Student: What is the target, and where does the binder sit?

Tutor: It is 3-hydroxybutyryl-CoA dehydrogenase from Porphyromonas. The site is made mostly of helices and loops, with hydrophobic patches beside polar and charged ones.

Student: The target sequence is: MIRKRDYKTMTRETSTQSSTATTHYDKKVAIVGAGSMGRSIAICLAMHHIPTVIQARSLDRQKRAIPLLEQSLVECGELFGWSDAERQELLSRIKVTVDNADIVSANLVIEASSGSLEEHKELYRDLDAVLSEETIIASITSSISITELGNATQRPSLVAGMHFFNPVPLIDLVEIVSSQHTSQETLEQIQELCDAMGKETVYVEDSPGYIVNRMLIPMINEAITELAQGIGSIEDIDRAMRIGASHPMGPLELADWIGLDTCLEILEGLFAEFMDSKYRPHPLLRRKVRAGQLGRKVGVGFYRYTPEEEEES

The starting design, a 70-residue minibinder, is: FKFRLDSGASSAAKAAELLRILRFLALTYSTIFSDNDEDADDDPYLRRIRREFFKLFAKIFREIRALEKQ

Structure prediction before any mutation:
Amino acid sequence: MIRKRDYKTMTRETSTQSSTATTHYDKKVAIVGAGSMGRSIAICLAMHHIPTVIQARSLDRQKRAIPLLEQSLVECGELFGWSDAERQELLSRIKVTVDNADIVSANLVIEASSGSLEEHKELYRDLDAVLSEETIIASITSSISITELGNATQRPSLVAGMHFFNPVPLIDLVEIVSSQHTSQETLEQIQELCDAMGKETVYVEDSPGYIVNRMLIPMINEAITELAQGIGSIEDIDRAMRIGASHPMGPLELADWIGLDTCLEILEGLFAEFMDSKYRPHPLLRRKVRAGQLGRKVGVGFYRYTPEEEEES
Amino acid sequence: FKFRLDSGASSAAKAAELLRILRFLALTYSTIFSDNDEDADDDPYLRRIRREFFKLFAKIFREIRALEKQ
Repeated sequence: MIRKRDYKTMTRETSTQSSTATTHYDKKVAIVGAGSMGRSIAICLAMHHIPTVIQARSLDRQKRAIPLLEQSLVECGELFGWSDAERQELLSRIKVTVDNADIVSANLVIEASSGSLEEHKELYRDLDAVLSEETIIASITSSISITELGNATQRPSLVAGMHFFNPVPLIDLVEIVSSQHTSQETLEQIQELCDAMGKETVYVEDSPGYIVNRMLIPMINEAITELAQGIGSIEDIDRAMRIGASHPMGPLELADWIGLDTCLEILEGLFAEFMDSKYRPHPLLRRKVRAGQLGRKVGVGFYRYTPEEEEES
Repeated sequence: FKFRLDSGASSAAKAAELLRILRFLALTYSTIFSDNDEDADDDPYLRRIRREFFKLFAKIFREIRALEKQ
């Protein structure tokens, strides 16, 4: 059976043509959630001339979101060399609201809220009641099952994942996540938006860790195992991966940048879902987290850091 | 974090290597901020981490632009 090959060929041909030509995107996009990721997605859309509305979840969050969005634009502007006029032009493409009336006609809603599974289910029931019947809802979540979110609605075939990598303007990858119910037409419309945003896409089934984290974090755990077994020093393990595998950073330094608590949380999620010992967090990682040795953010993890080293890095 | 460029490489090759490093650092940042955490804007440790990453991103990106002009 070569149906996966046929799907891949069609997707590649579309992406290749879009990447070499100006792609026009004329559908309405709304973002629910004004946090770091929601703002980053909105800026990326604005850079590609796609107007958006960000719905904040309360009046207080709306008031705070506007200066935070302006700050995010300044930060991105330092990266890309934007003038004040360019920043204002980008800002003019983004509206911040609390009002459902501003999102009801969206063709695609990107859900970028935080909260528990139950809080997300309630949000999805509320969105389902407000949005038009044809509106696609795409979650940025990496910690909640897209299938469970779809099941909270009467539109499960229109619910999918769009797992962006933050800062969105800097990372070209989007993991497009299908649930057990997501339709091919939904995936095609999400692909169209990704093409207009200049994104490279990969398709993944709704599964813990998707692709990138499913591989990256267990690699860190294996490096911790090597260290605990006395196979090599911290520096030699990291140097071996930098030189031998051409990684820009070794796995133990990477763990310190990510945060050992974050690494532990991701591994616990993978282990809870798969019940496979290859995802079991190594006891050394747990001991360091219990000791408060969380990495760069606290000055010590596998390495020790001084304020000078943090600034010079 | 330390990185080295081949001093004998062309400006284009150096810029390409810096871009690869930048993207890897951005992936690291993304892992920290993988969920949209609206409370992260109020956390002084996460605000500091974001500033440190953006300083590093800006430093690397300025070098890339300088190499591309050569």

How do they meet?

Tutor: Every structure and binding effect here is computed, not measured in a laboratory. The binder's first helix lies against target F165, N166, P248 and W257. An acidic loop then pairs with target R39, R61 and R64, and the second helix covers target L79, P167 and L170. Each mutant is made from the working design, the best so far, and compared with it.

Student: Does Y29A/D39S outperform the working design at binding?

Tutor: No, it is predicted to underperform by a wide margin. Binder Y29, in the first helix, rests on target N166 and P167, while alanine only grazes N166. Binder loop position 39 has no steady contact before or after, and binder R23 loses its salt bridge to target D172. The missing ring is the likelier cause, though the two replacements are not separated here.

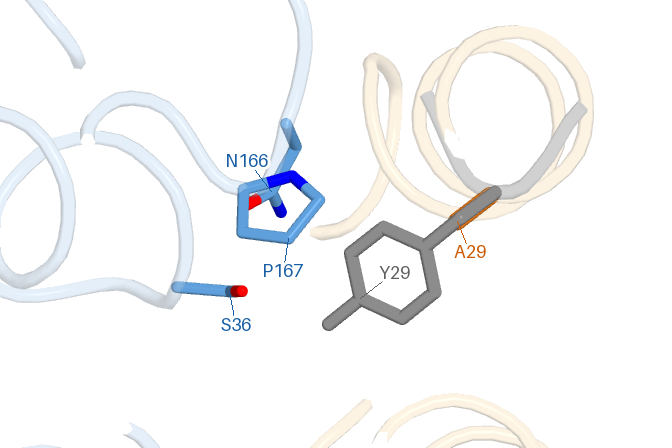
Y29A near target S36, N166 and P167, with the old side chain gray, the new one orange and target residues blue. Here and below, any dashes link polar atoms that lie close in one sampled model; the text follows the consensus of the predictions, so the two can differ.

Student: How does Y29Q compare with the working design in affinity?

Tutor: Its predicted affinity falls short. Glutamine also just brushes target N166, and neighboring binder S30 loses its packing and backbone-to-backbone hydrogen bond with that residue. New hydrogen bonds elsewhere do not compensate. Both mutants suggest that this target loop favors a broad ring against its proline, and Y29 stays.

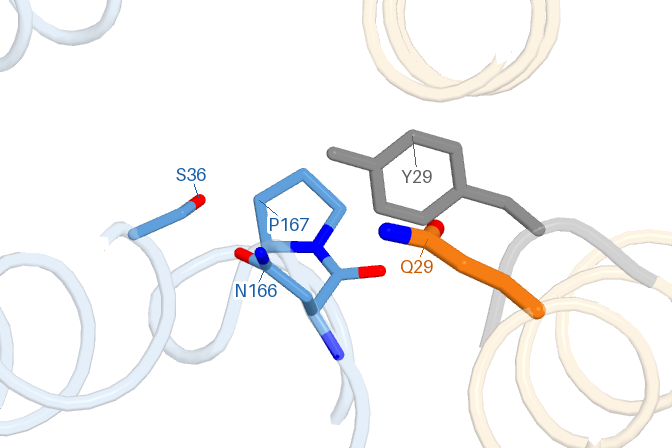
Y29Q beside target S36, N166 and P167.

Student: Is L25I a neutral change for binding?

Tutor: Yes, it is modelled as neutral. Leucine and isoleucine at this first-helix position both skim target M249, so reshaping the side chain probably has little to disturb. Ties are not carried forward.

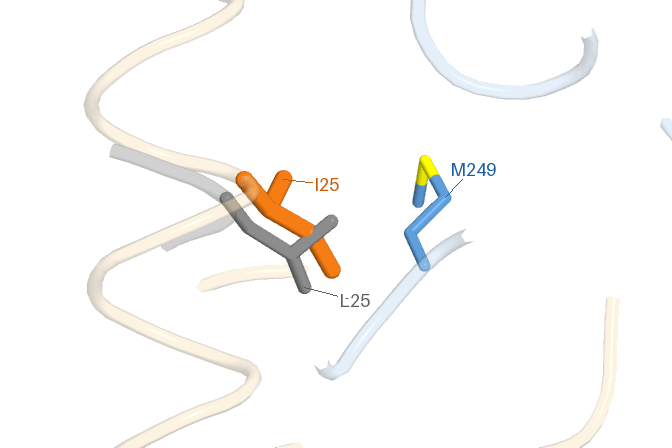
L25I beside target M249.

Student: Can T28K/T31Q be regarded as beneficial for engaging the target?

Tutor: No, it is predicted to be severely detrimental. In the first helix, binder T28 sits against target L254 and W257, and binder T31 against target I258. The mutant cannot be placed reliably on the target, so its contacts are unknown. Longer charged or polar side chains plausibly fit this hydrophobic patch poorly, but neither replacement can be blamed alone.

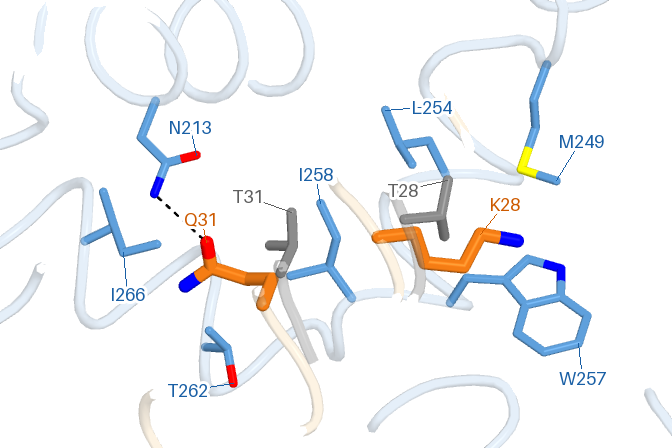
T28K/T31Q among target N213, L254, W257 and I258.

Student: Does F53Q bind better than the working design?

Tutor: No, they are expected to perform alike. Binder F53, in the second helix, leans on target W257, which glutamine hardly reaches. That ring seems dispensable, perhaps because binder T28 and I32 also cover the tryptophan.

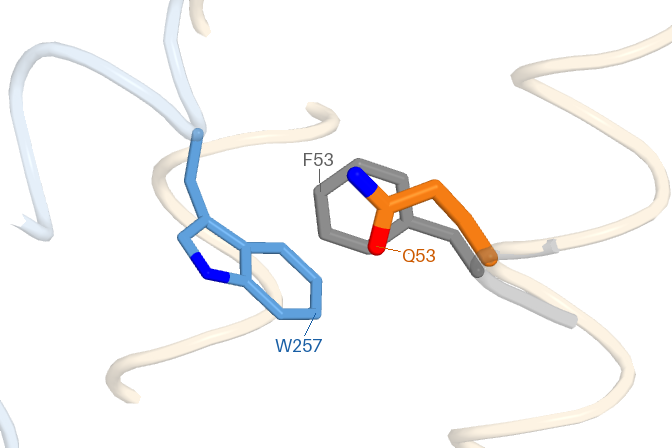
F53Q beside target W257.

Student: Where does F24Y stand in affinity?

Tutor: It closely matches the working design in the predictions. Binder F24, in the first helix, contacts target P248, M249 and L254. Tyrosine keeps P248 and L254, so the retained ring apparently does enough, with no net gain from the hydroxyl.

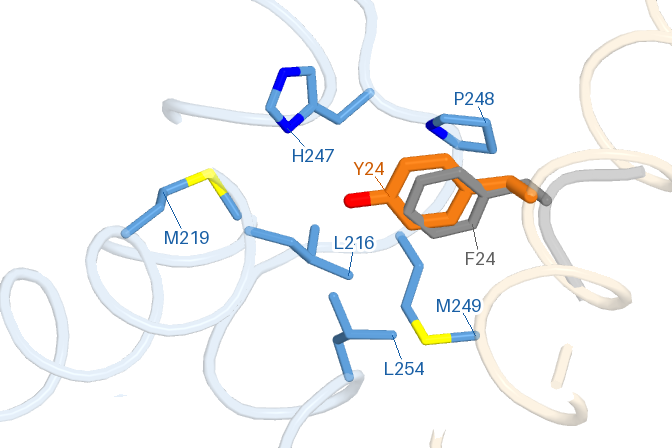
F24Y near target P248, M249 and L254.

Student: Is R50L neutral as far as binding goes?

Tutor: Yes, the computed effect is neutral. Binder R50, in the second helix, forms a salt bridge with target E75 but also lies near the positive target R39. Leucine makes no lasting contact. Losing an attraction and a repulsion together may balance out.

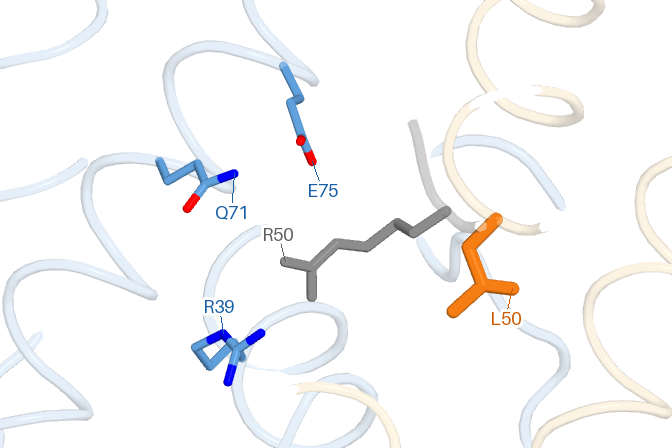
R50L near target R39, Q71 and E75.

Student: Does L27T count as beneficial for engaging the target?

Tutor: No, it is predicted to be inconsequential. Binder L27, in the first helix, reaches target F165, V212 and L216, whereas the shorter threonine keeps only F165. Binder T31 and S34 gain hydrogen bonds to target N213 and S142 respectively, which might offset the lost hydrophobic packing.

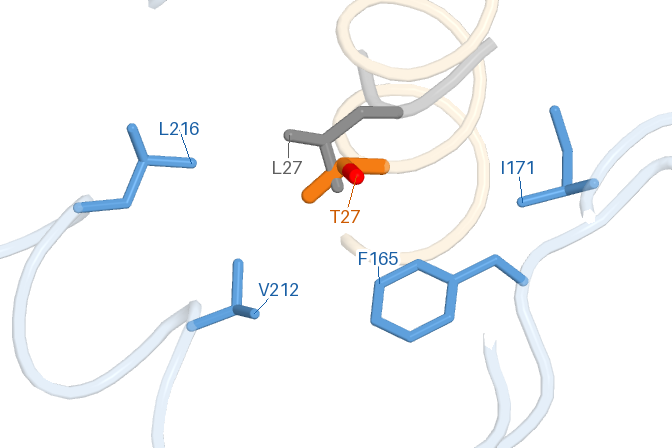
L27T among target F165, V212 and L216.

Student: Does K59Y outperform the working design?

Tutor: No, their modelled binding is much the same. Neither lysine nor tyrosine at this second-helix position holds a steady contact, so the added ring seems to find no partner.

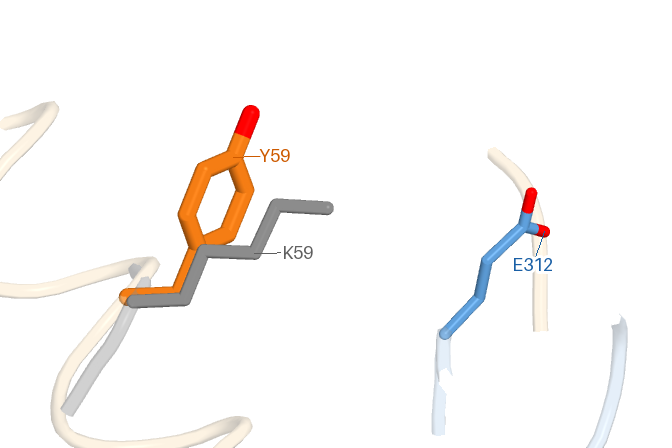
K59Y near target E312.

Student: How does A26G/T31D compare in affinity?

Tutor: It is predicted to fall short. In the first helix, binder A26 rests on target I171, which glycine only brushes. At binder position 31, aspartate trades packing against target I258 for a hydrogen bond to target N213. Glycine can loosen a helix, and a charge is costly beside hydrophobic residues, so either replacement could be responsible.

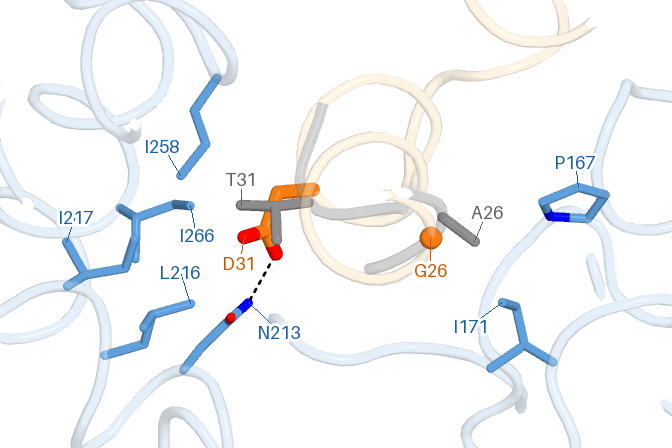
A26G/T31D near target I171, N213 and I258.

Student: Is I21L/E38R a neutral change?

Tutor: Yes, it is neutral for predicted binding. Binder position 21, in the first helix, skims target P248 either way. In the loop, binder E38 has a salt bridge to target R61 and a hydrogen bond to the backbone of target A34. Arginine gives up both and lightly touches target S114, G115 and E119. The contacts do not readily explain why this costs so little.

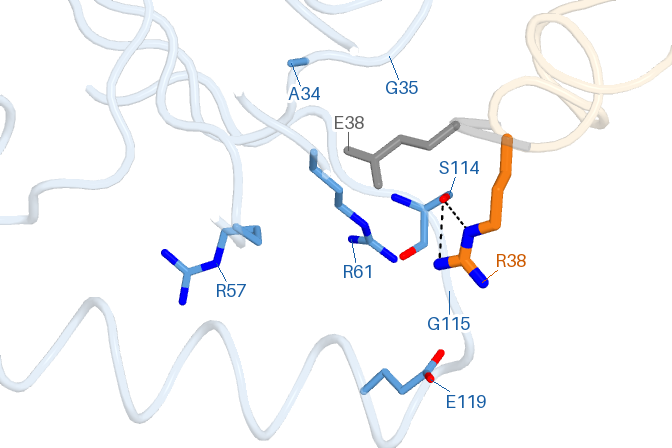
E38R near target A34, R61, S114 and E119.

Student: Can S34A/F57L be considered beneficial for binding?

Tutor: No, the computed effect is detrimental. Binder loop position 34 makes only glancing contacts before and after. Binder F57, in the second helix, covers target P167 and L170, while leucine meets target L79 instead. Uncovering that patch is a plausible cause, echoing the Y29 mutants, but S34A may contribute. The starting sequence remains the working design.

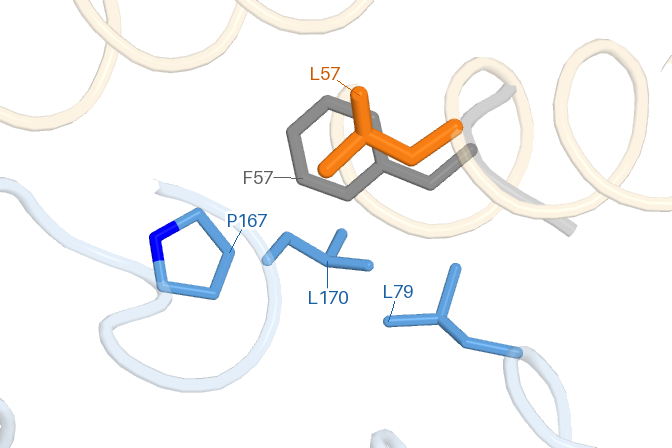
F57L among target L79, P167 and L170.

Student: Does R20H/F61L outperform the working design at binding?

Tutor: Yes, it is predicted to outperform it, and becomes the working design. In the first helix, binder H20 does what arginine does, hydrogen bonding to the backbone of target S246 and lying against target P248. In the second helix, binder L61 keeps the phenylalanine's contact with target L79 but loses target F80. With no contact gained, the improvement is unexplained, and neither replacement can take sole credit.

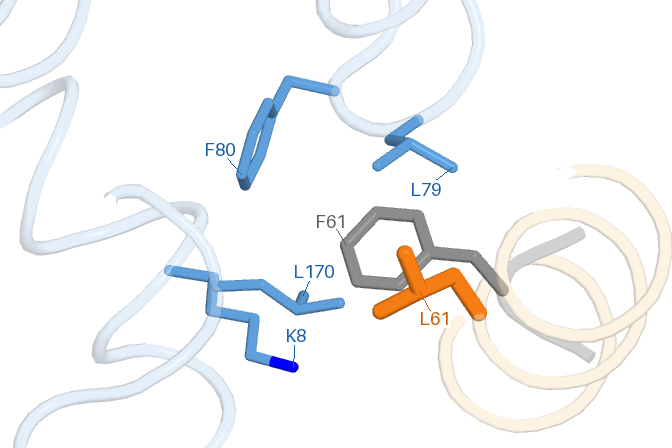
F61L near target L79, F80 and L170.

Student: How does adding R47V compare with that working design in affinity?

Tutor: Its predicted affinity is higher, so R47V is kept too. Neither arginine nor valine at this second-helix position steadily touches the target. Elsewhere, binder D37 gains packing against target G35 and S36 and a hydrogen bond to the S36 backbone, while binder D39 loses a salt bridge to target R61. The benefit may be indirect, through a shift in the acidic loop.

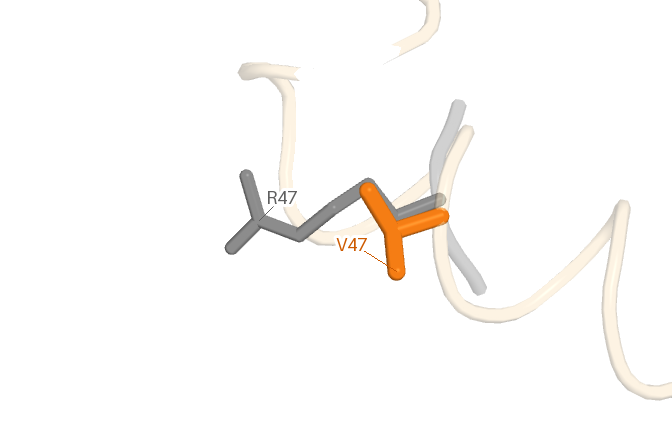
R47V, with no target residue close enough to be drawn.

Student: Which design is best overall?

Tutor: R20H/R47V/F61L, which is predicted to bind far better than the start, with a confidently modelled interface. Its sequence is: FKFRLDSGASSAAKAAELLHILRFLALTYSTIFSDNDEDADDDPYLVRIRREFFKLFAKILREIRALEKQ

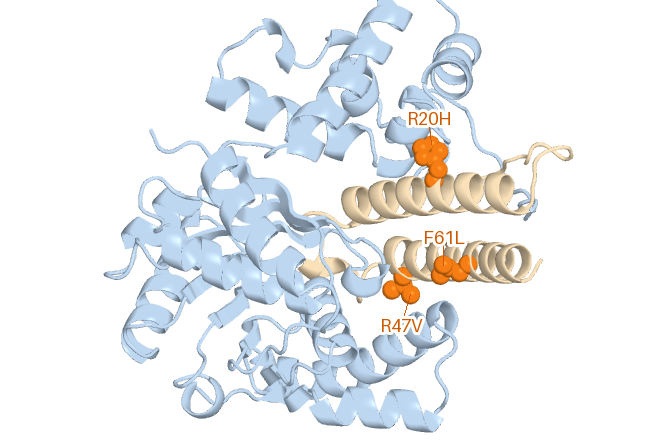
The final complex, with the target pale blue, the binder pale orange and the side chains changed by R20H/R47V/F61L as orange spheres.

Student: What does this target want from a binder?

Tutor: The predictions favor aromatic rings around target P167: tyrosine at binder position 29 and, less certainly, phenylalanine at 57. They favor keeping alanine at binder 26 against target I171, and compact, uncharged threonines at binder 28 and 31 against target L254, W257 and I258, though that evidence comes from paired replacements. They also favor binder H20 together with L61, plus V47.

In the final model, binder E38, D41 and D42 pair with target R61, R39 and R64, although the E38 bridge appears dispensable. Binder positions 21, 24, 25, 27, 50, 53 and 59 tolerate the replacements tried, without gain. The predictions argue against removing the ring at binder 29, putting long polar side chains at both 28 and 31, and the pairs A26G/T31D and S34A/F57L.